User: The target is the bacterial ribonuclease VapC: MKYLVDTNIWLELLLEQDRAEAVRSFLGRCAGPDLALTEFSLYSIGLVITRLGQKALFASFVEDLFIMAGVRRIILEAEHLIRIPDTMSRFQLDFDDAYQYVAAETHDLVLVSFDADFDRTARGRMTPEQALEHLAGG
The starting nanobody, numbered sequentially along its chain, is: QVQLQESGGGLVQAGGSLRLSCAGSGRTSSISNMAWFRQAPGKEREFVSSISLLIYMMVYRDSVKGRFTIARDNAANAVYLQMNSLKPEDTAVYYCAASERGTRKMYWGQGTQVTVSS

Advisor: Every structure and outcome here comes from a prediction model, with no binding measurements behind it.

User: What does S32Y do in the binder's CDR1?

Advisor: It ranks about the same as the start. Ser32 only grazes the target's Ser60 and Asp64. The larger tyrosine rests against Ser60, while the binder's Met57 loses touch with the target's Cys30. With no net gain, the starting sequence remains the working design.

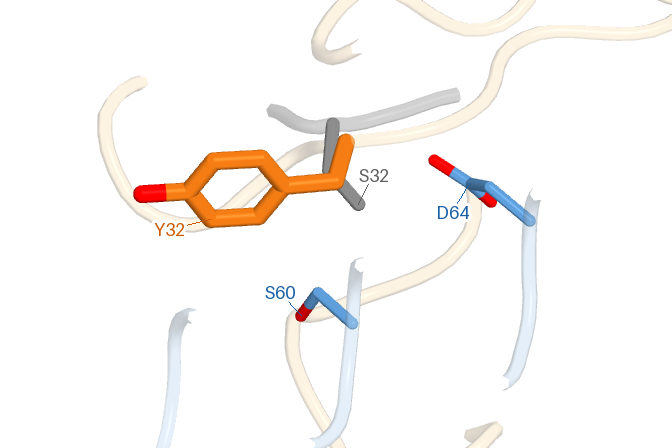
S32Y beside the target's Ser60 and Asp64, with the old side chain gray, the new one orange and target residues blue. Dashes in these pictures mark polar contacts in a single prediction; the description keeps to bonds found in a majority of the models.

User: And L54F, in CDR2?

Advisor: This design ranks far worse. Leu54 lies against the target's Leu14, Leu57, Ser60 and Phe61, a mostly hydrophobic helical patch. With phenylalanine, the model finds no reliable placement for the binder. The ring is also hydrophobic, so its bulk or flat shape is the likelier problem.

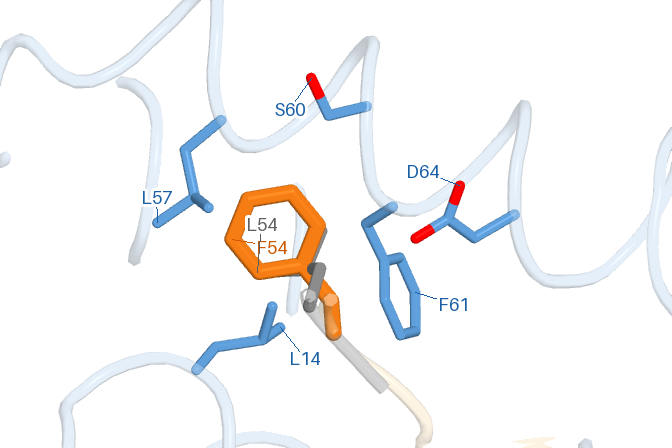
L54F with the target's Leu14, Leu57, Ser60, Phe61 and Asp64.

User: How does N33E fare in CDR1?

Advisor: The modelled interaction gets weaker. Asn33 lightly brushes the target's Asp64 and Met68. Glutamate packs against Met68, but the binder's Val59 loses its packing on the target's Ala69, and its Arg104 no longer packs against Glu63. A negative charge so near Asp64 is probably repelled.

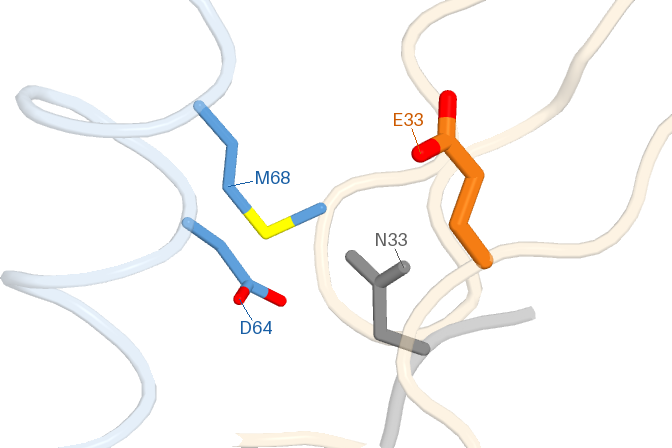
N33E next to the target's Asp64 and Met68.

User: What about Y56L in CDR2 together with R104I in CDR3?

Advisor: The pair is expected to reduce affinity sharply. In the working design, Tyr56 leans on the target's Arg24, and Arg104 both packs against Glu63 and forms a salt bridge with it. The mutant has no dependable pose. Isoleucine cannot make that bridge and leucine lacks tyrosine's broad ring, but either mutation, or both, could be responsible.

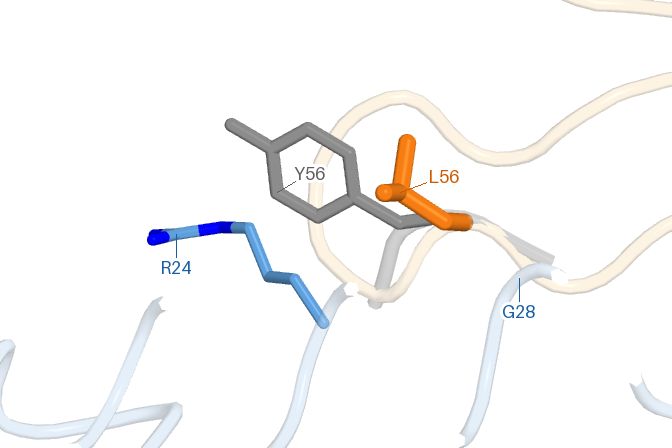
Y56L with the target's Arg24 and Gly28.

User: What happens with N33R?

Advisor: It ranks better and becomes the working design. Where asparagine hardly reached the target, arginine forms salt bridges with Glu63 and Asp64 and packs against Met68. Its long, positively charged side chain seems well matched to this acidic stretch of helix, which fits the poorer result with glutamate.

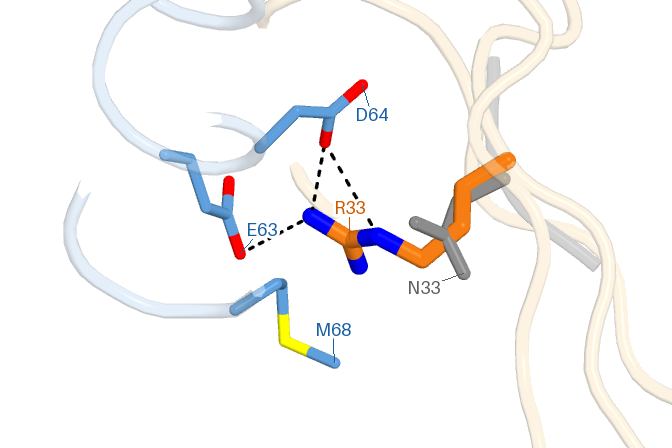
N33R with the target's Glu63, Asp64 and Met68.

User: Does I55L in CDR2 make a difference?

Advisor: The ranking is essentially unchanged, so Ile55 stays. Isoleucine contacts the target's Leu13, Phe61, Asp64 and Leu65. Leucine keeps all but Leu13, and the binder's Met57 slips away from the target's Cys30. This largely hydrophobic site appears to accept either branching pattern in a side chain of this size.

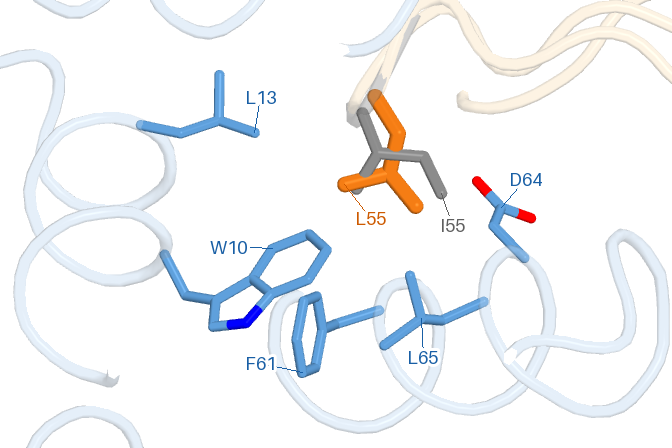
I55L among the target's Trp10, Leu13, Phe61, Asp64 and Leu65.

User: And I55P at the same position?

Advisor: The modelled interaction gets much weaker. No trustworthy complex emerges to replace the one in which Ile55 sits against the target's Leu13, Phe61, Asp64 and Leu65. Proline has less reach, lacks a backbone NH and constrains the chain, so it may both underfill the site and distort CDR2.

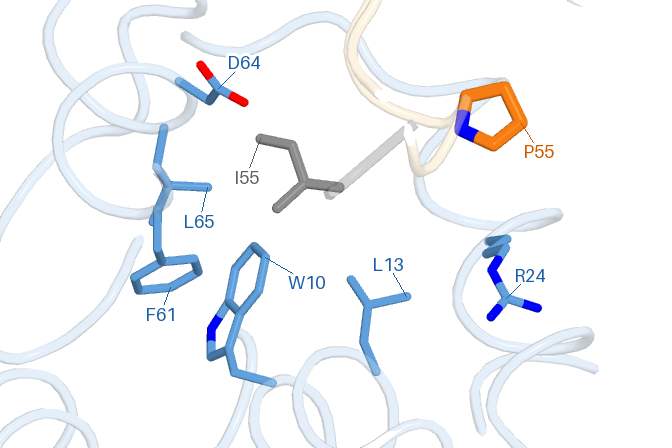
I55P laid onto the earlier design's pose, with the target's Trp10, Leu13, Arg24, Phe61, Asp64 and Leu65.

User: What is the effect of S52M, also in CDR2?

Advisor: It is expected to reduce affinity. Ser52 sits against the target's Asp64 and hydrogen bonds to it. Methionine touches Asp64, Met68 and Ala69 but cannot make that bond, and the binder's Phe47, in the framework, and Val59 both lose contact with Met68. The longer side chain seems to gain its packing at its neighbours' expense.

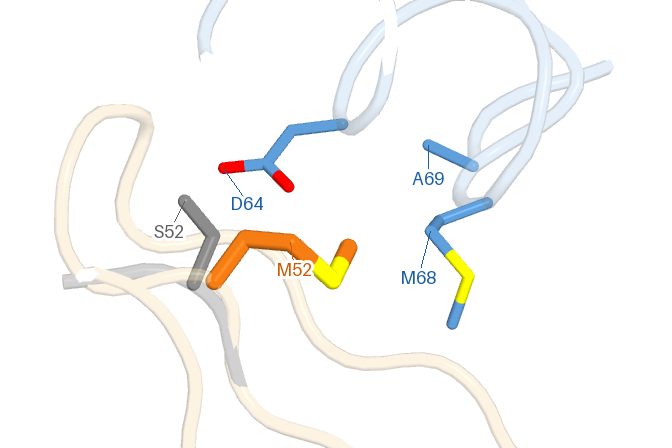
S52M with the target's Asp64, Met68 and Ala69.

User: How does S52N compare with the working design?

Advisor: It ranks far worse, and the model cannot settle on a binding pose. Asparagine can donate hydrogen bonds, but its amide may not fit where serine's small hydroxyl meets the target's Asp64. The contacts do not explain why the penalty exceeds that for methionine.

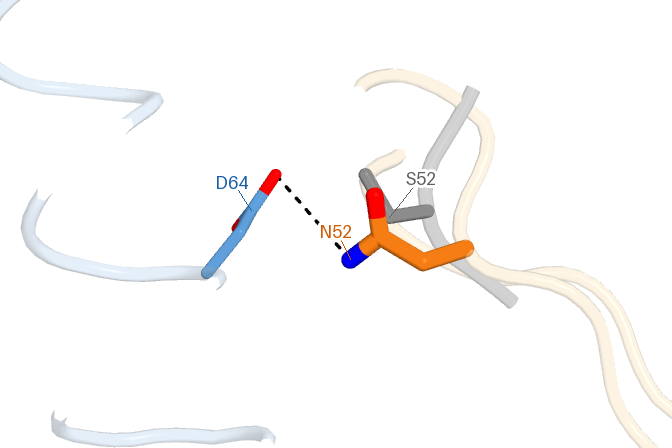
S52N beside the target's Asp64.

User: What does L54G do?

Advisor: Affinity is expected to fall steeply. In the working design, Leu54 packs against the target's Leu57 and Ser60, whereas the glycine variant has no reliable pose. Removing the side chain probably leaves a gap and loosens the loop. Taken with phenylalanine, this suggests a site that needs filling but is particular about size.

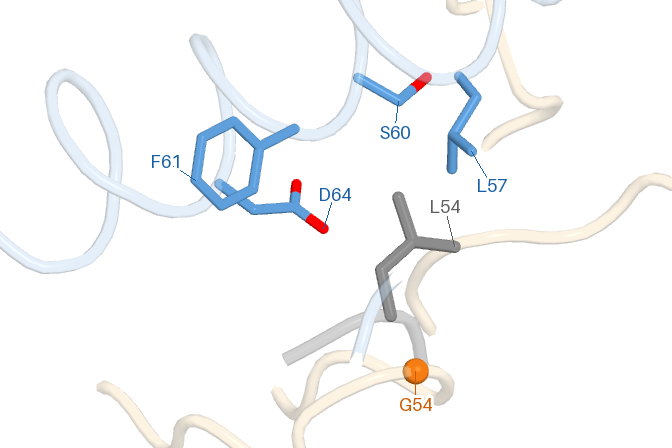
L54G laid onto the earlier design's pose, with the target's Leu57, Ser60, Phe61 and Asp64.

User: What about R33D?

Advisor: This one ranks worse. The salt bridges from Arg33 to the target's Glu63 and Asp64 disappear, and aspartate only skims Met68. The binder's Ser52 loses its hydrogen bond and packing with Asp64, and Phe47 comes off Met68. The binder's Arg101 now pairs with Asp64 and touches Ser60, without making up the loss. As with glutamate, an acid facing acids is the likely trouble.

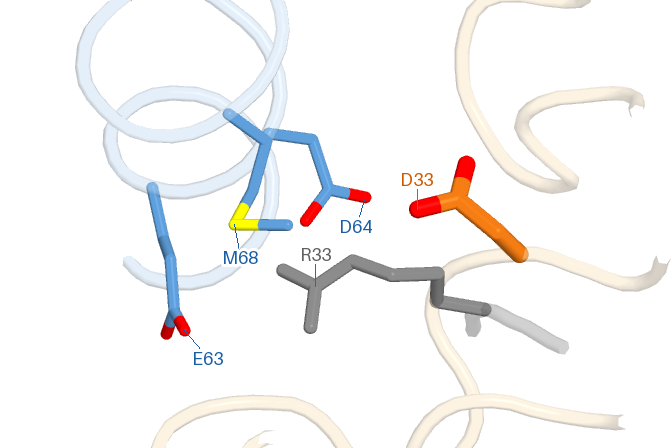
R33D with the target's Glu63, Asp64 and Met68.

User: How does V59W in CDR2 do alongside G102L in CDR3?

Advisor: Together they make the modelled interaction much weaker, leaving no convincing pose. In the working design, Val59 rests on the target's Met68, and the backbone of Gly102 hydrogen bonds to the target's Ser60. Tryptophan might crowd the first contact, and a leucine side chain might disrupt the second. Their separate effects cannot be told apart here.

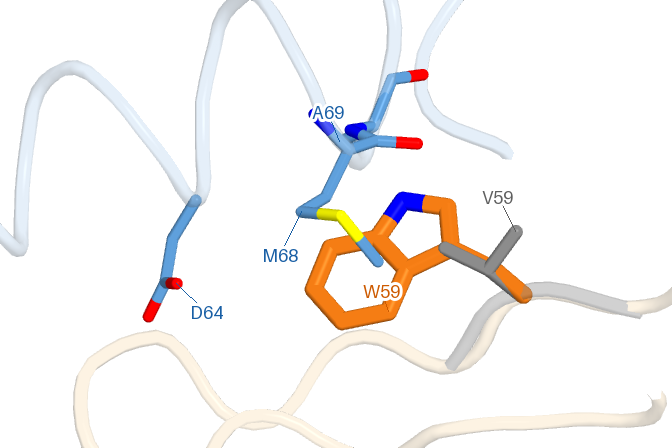
V59W with the target's Asp64, Met68 and Ala69.

User: And M57W, in CDR2?

Advisor: It ranks far worse. Met57 nestles among the target's Leu27, Cys30, Leu35, Ala69 and Val71, where helix, loop and strand form a hydrophobic pocket. With tryptophan, the binder's placement becomes uncertain. A slender, flexible methionine can adapt to such a space, while a rigid indole is probably too large.

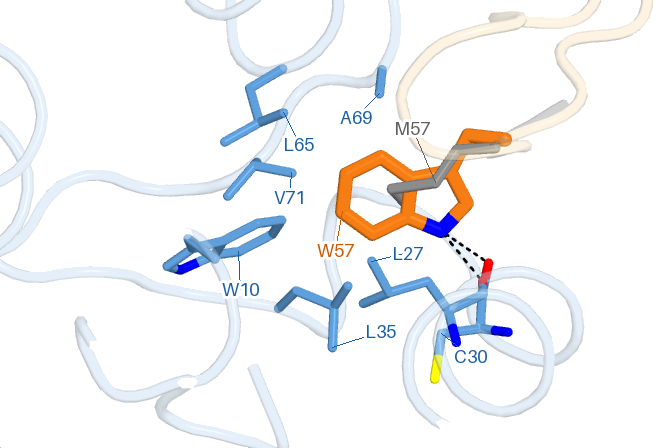
M57W among the target's Trp10, Leu27, Cys30, Leu35, Leu65, Ala69 and Val71.

User: What comes of combining I55E and Y56A?

Advisor: A large drop in affinity is expected, and no credible complex is predicted. Ile55 normally contacts the target's Leu13, Phe61, Asp64 and Leu65, so glutamate would bring a negative charge among hydrophobic residues and beside an acid. Alanine removes the ring that Tyr56 lays against the target's Arg24. Both are plausible causes, and this design isolates neither.

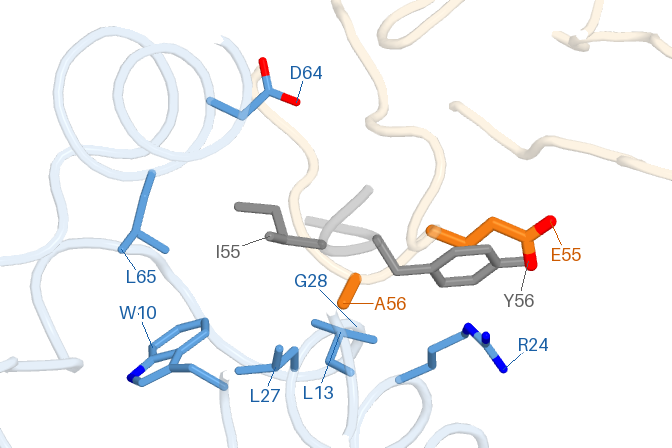
I55E and Y56A laid onto the earlier design's pose, with the target's Trp10, Leu13, Arg24, Leu27, Gly28, Asp64 and Leu65.

User: How about S52R?

Advisor: The modelled interaction gets weaker. Arginine replaces serine's hydrogen bond to the target's Asp64 with a salt bridge and packs on Met68. The binder's Arg101 also bridges to Asp64, and it hydrogen bonds to and packs against Ser60. However, the binder's Arg33 loses its hold on Glu63, Asp64 and Met68. The new arginine apparently competes with one that was already well placed, so Ser52 stays.

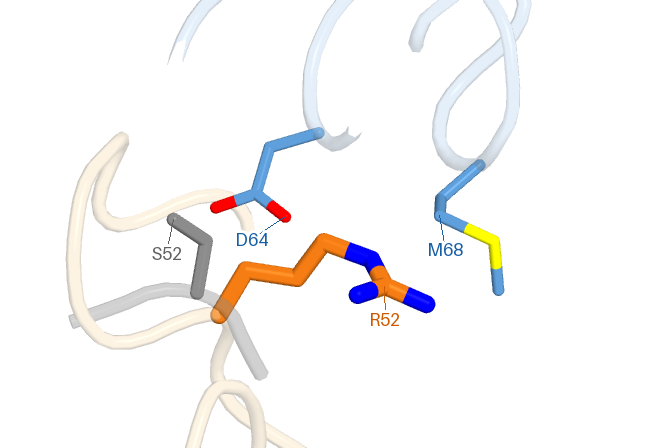
S52R with the target's Asp64 and Met68.

User: What does L54I do?

Advisor: It is expected to enhance affinity, and it joins N33R in the working design. Isoleucine keeps leucine's contacts with the target's Leu57 and Ser60 and also reaches Phe61. The two side chains are the same size, but isoleucine branches closer to the backbone. That shape seems to suit a patch that tolerates neither phenylalanine nor glycine.

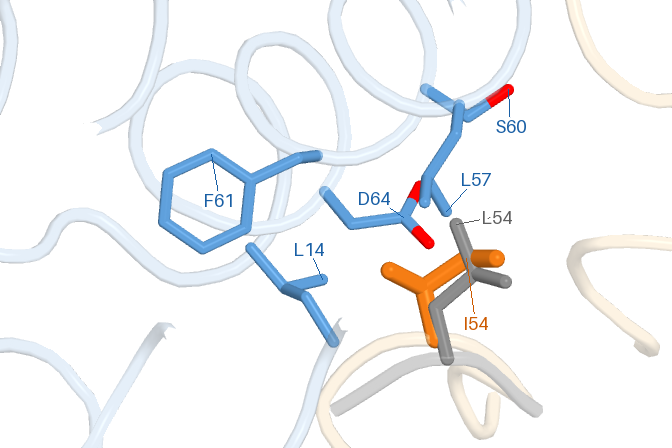
L54I with the target's Leu14, Leu57, Ser60, Phe61 and Asp64.

User: And L53F in CDR2 with R101L in CDR3?

Advisor: The design ranks better, and both mutations are carried forward. Neither leucine nor phenylalanine at binder position 53 makes a consistent contact with the target. Arg101 packs against the target's Ala56 and Leu57, while Leu101 keeps only Ala56, so the contacts do not account for the gain. Leucine may suit that nonpolar spot, or Phe53 may steady CDR2, but neither can be credited alone.

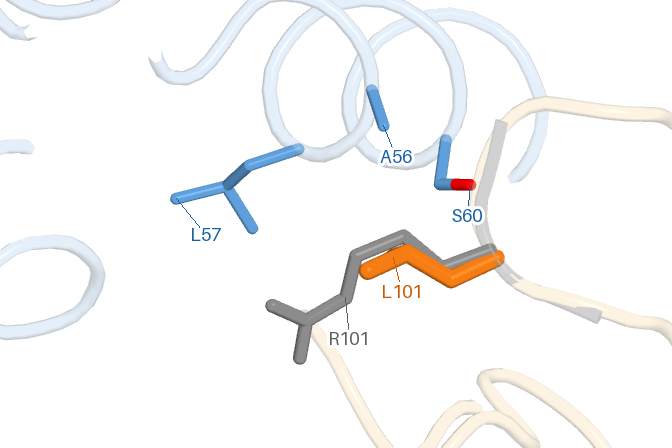
R101L with the target's Ala56, Leu57 and Ser60.

User: Which design is best overall?

Advisor: The one carrying N33R, L53F, L54I and R101L. It ranks far better than the start and has a confidently predicted interface.

Its sequence is: QVQLQESGGGLVQAGGSLRLSCAGSGRTSSISRMAWFRQAPGKEREFVSSISFIIYMMVYRDSVKGRFTIARDNAANAVYLQMNSLKPEDTAVYYCAASELGTRKMYWGQGTQVTVSS

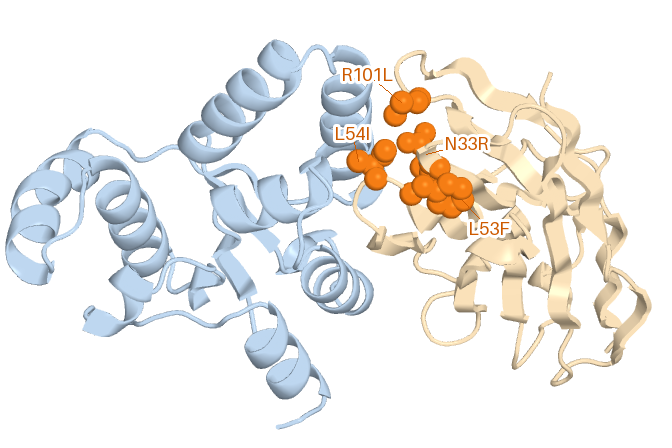
The whole final complex, with the target pale blue, the binder pale orange and the side chains that differ from the start as orange spheres.

User: What does this target want from a binder?

Advisor: The predictions favor a closely fitting hydrophobic CDR2. At binder position 54 they prefer isoleucine, against the target's Leu57 and Phe61. Position 55 takes isoleucine or leucine, with Ile55 meeting the target's Trp10, Leu13, Phe61 and Leu65. Position 57 suits a flexible methionine, which in the final design lies among Leu27, Cys30, Ala31 and Leu35.

Facing the target's acidic Glu63 and Asp64, they favor arginine at position 33 and a small hydrogen-bonding serine at 52. The binder's Arg104 also pairs with Glu63, Tyr56 covers Leu13 and Arg24, Val59 rests on Met68 and Ala69, and the Gly102 backbone bonds to Ser60. These residues are reasonable to keep, though they are only changed in paired mutations, so their individual importance is uncertain.

The predictions weigh against acids at 33, methionine, asparagine or arginine at 52, phenylalanine or glycine at 54, proline at 55 and tryptophan at 57. Overall, they favor medium-sized nonpolar side chains in the hydrophobic sites and a positive charge that reaches the acidic helix without displacing its neighbours.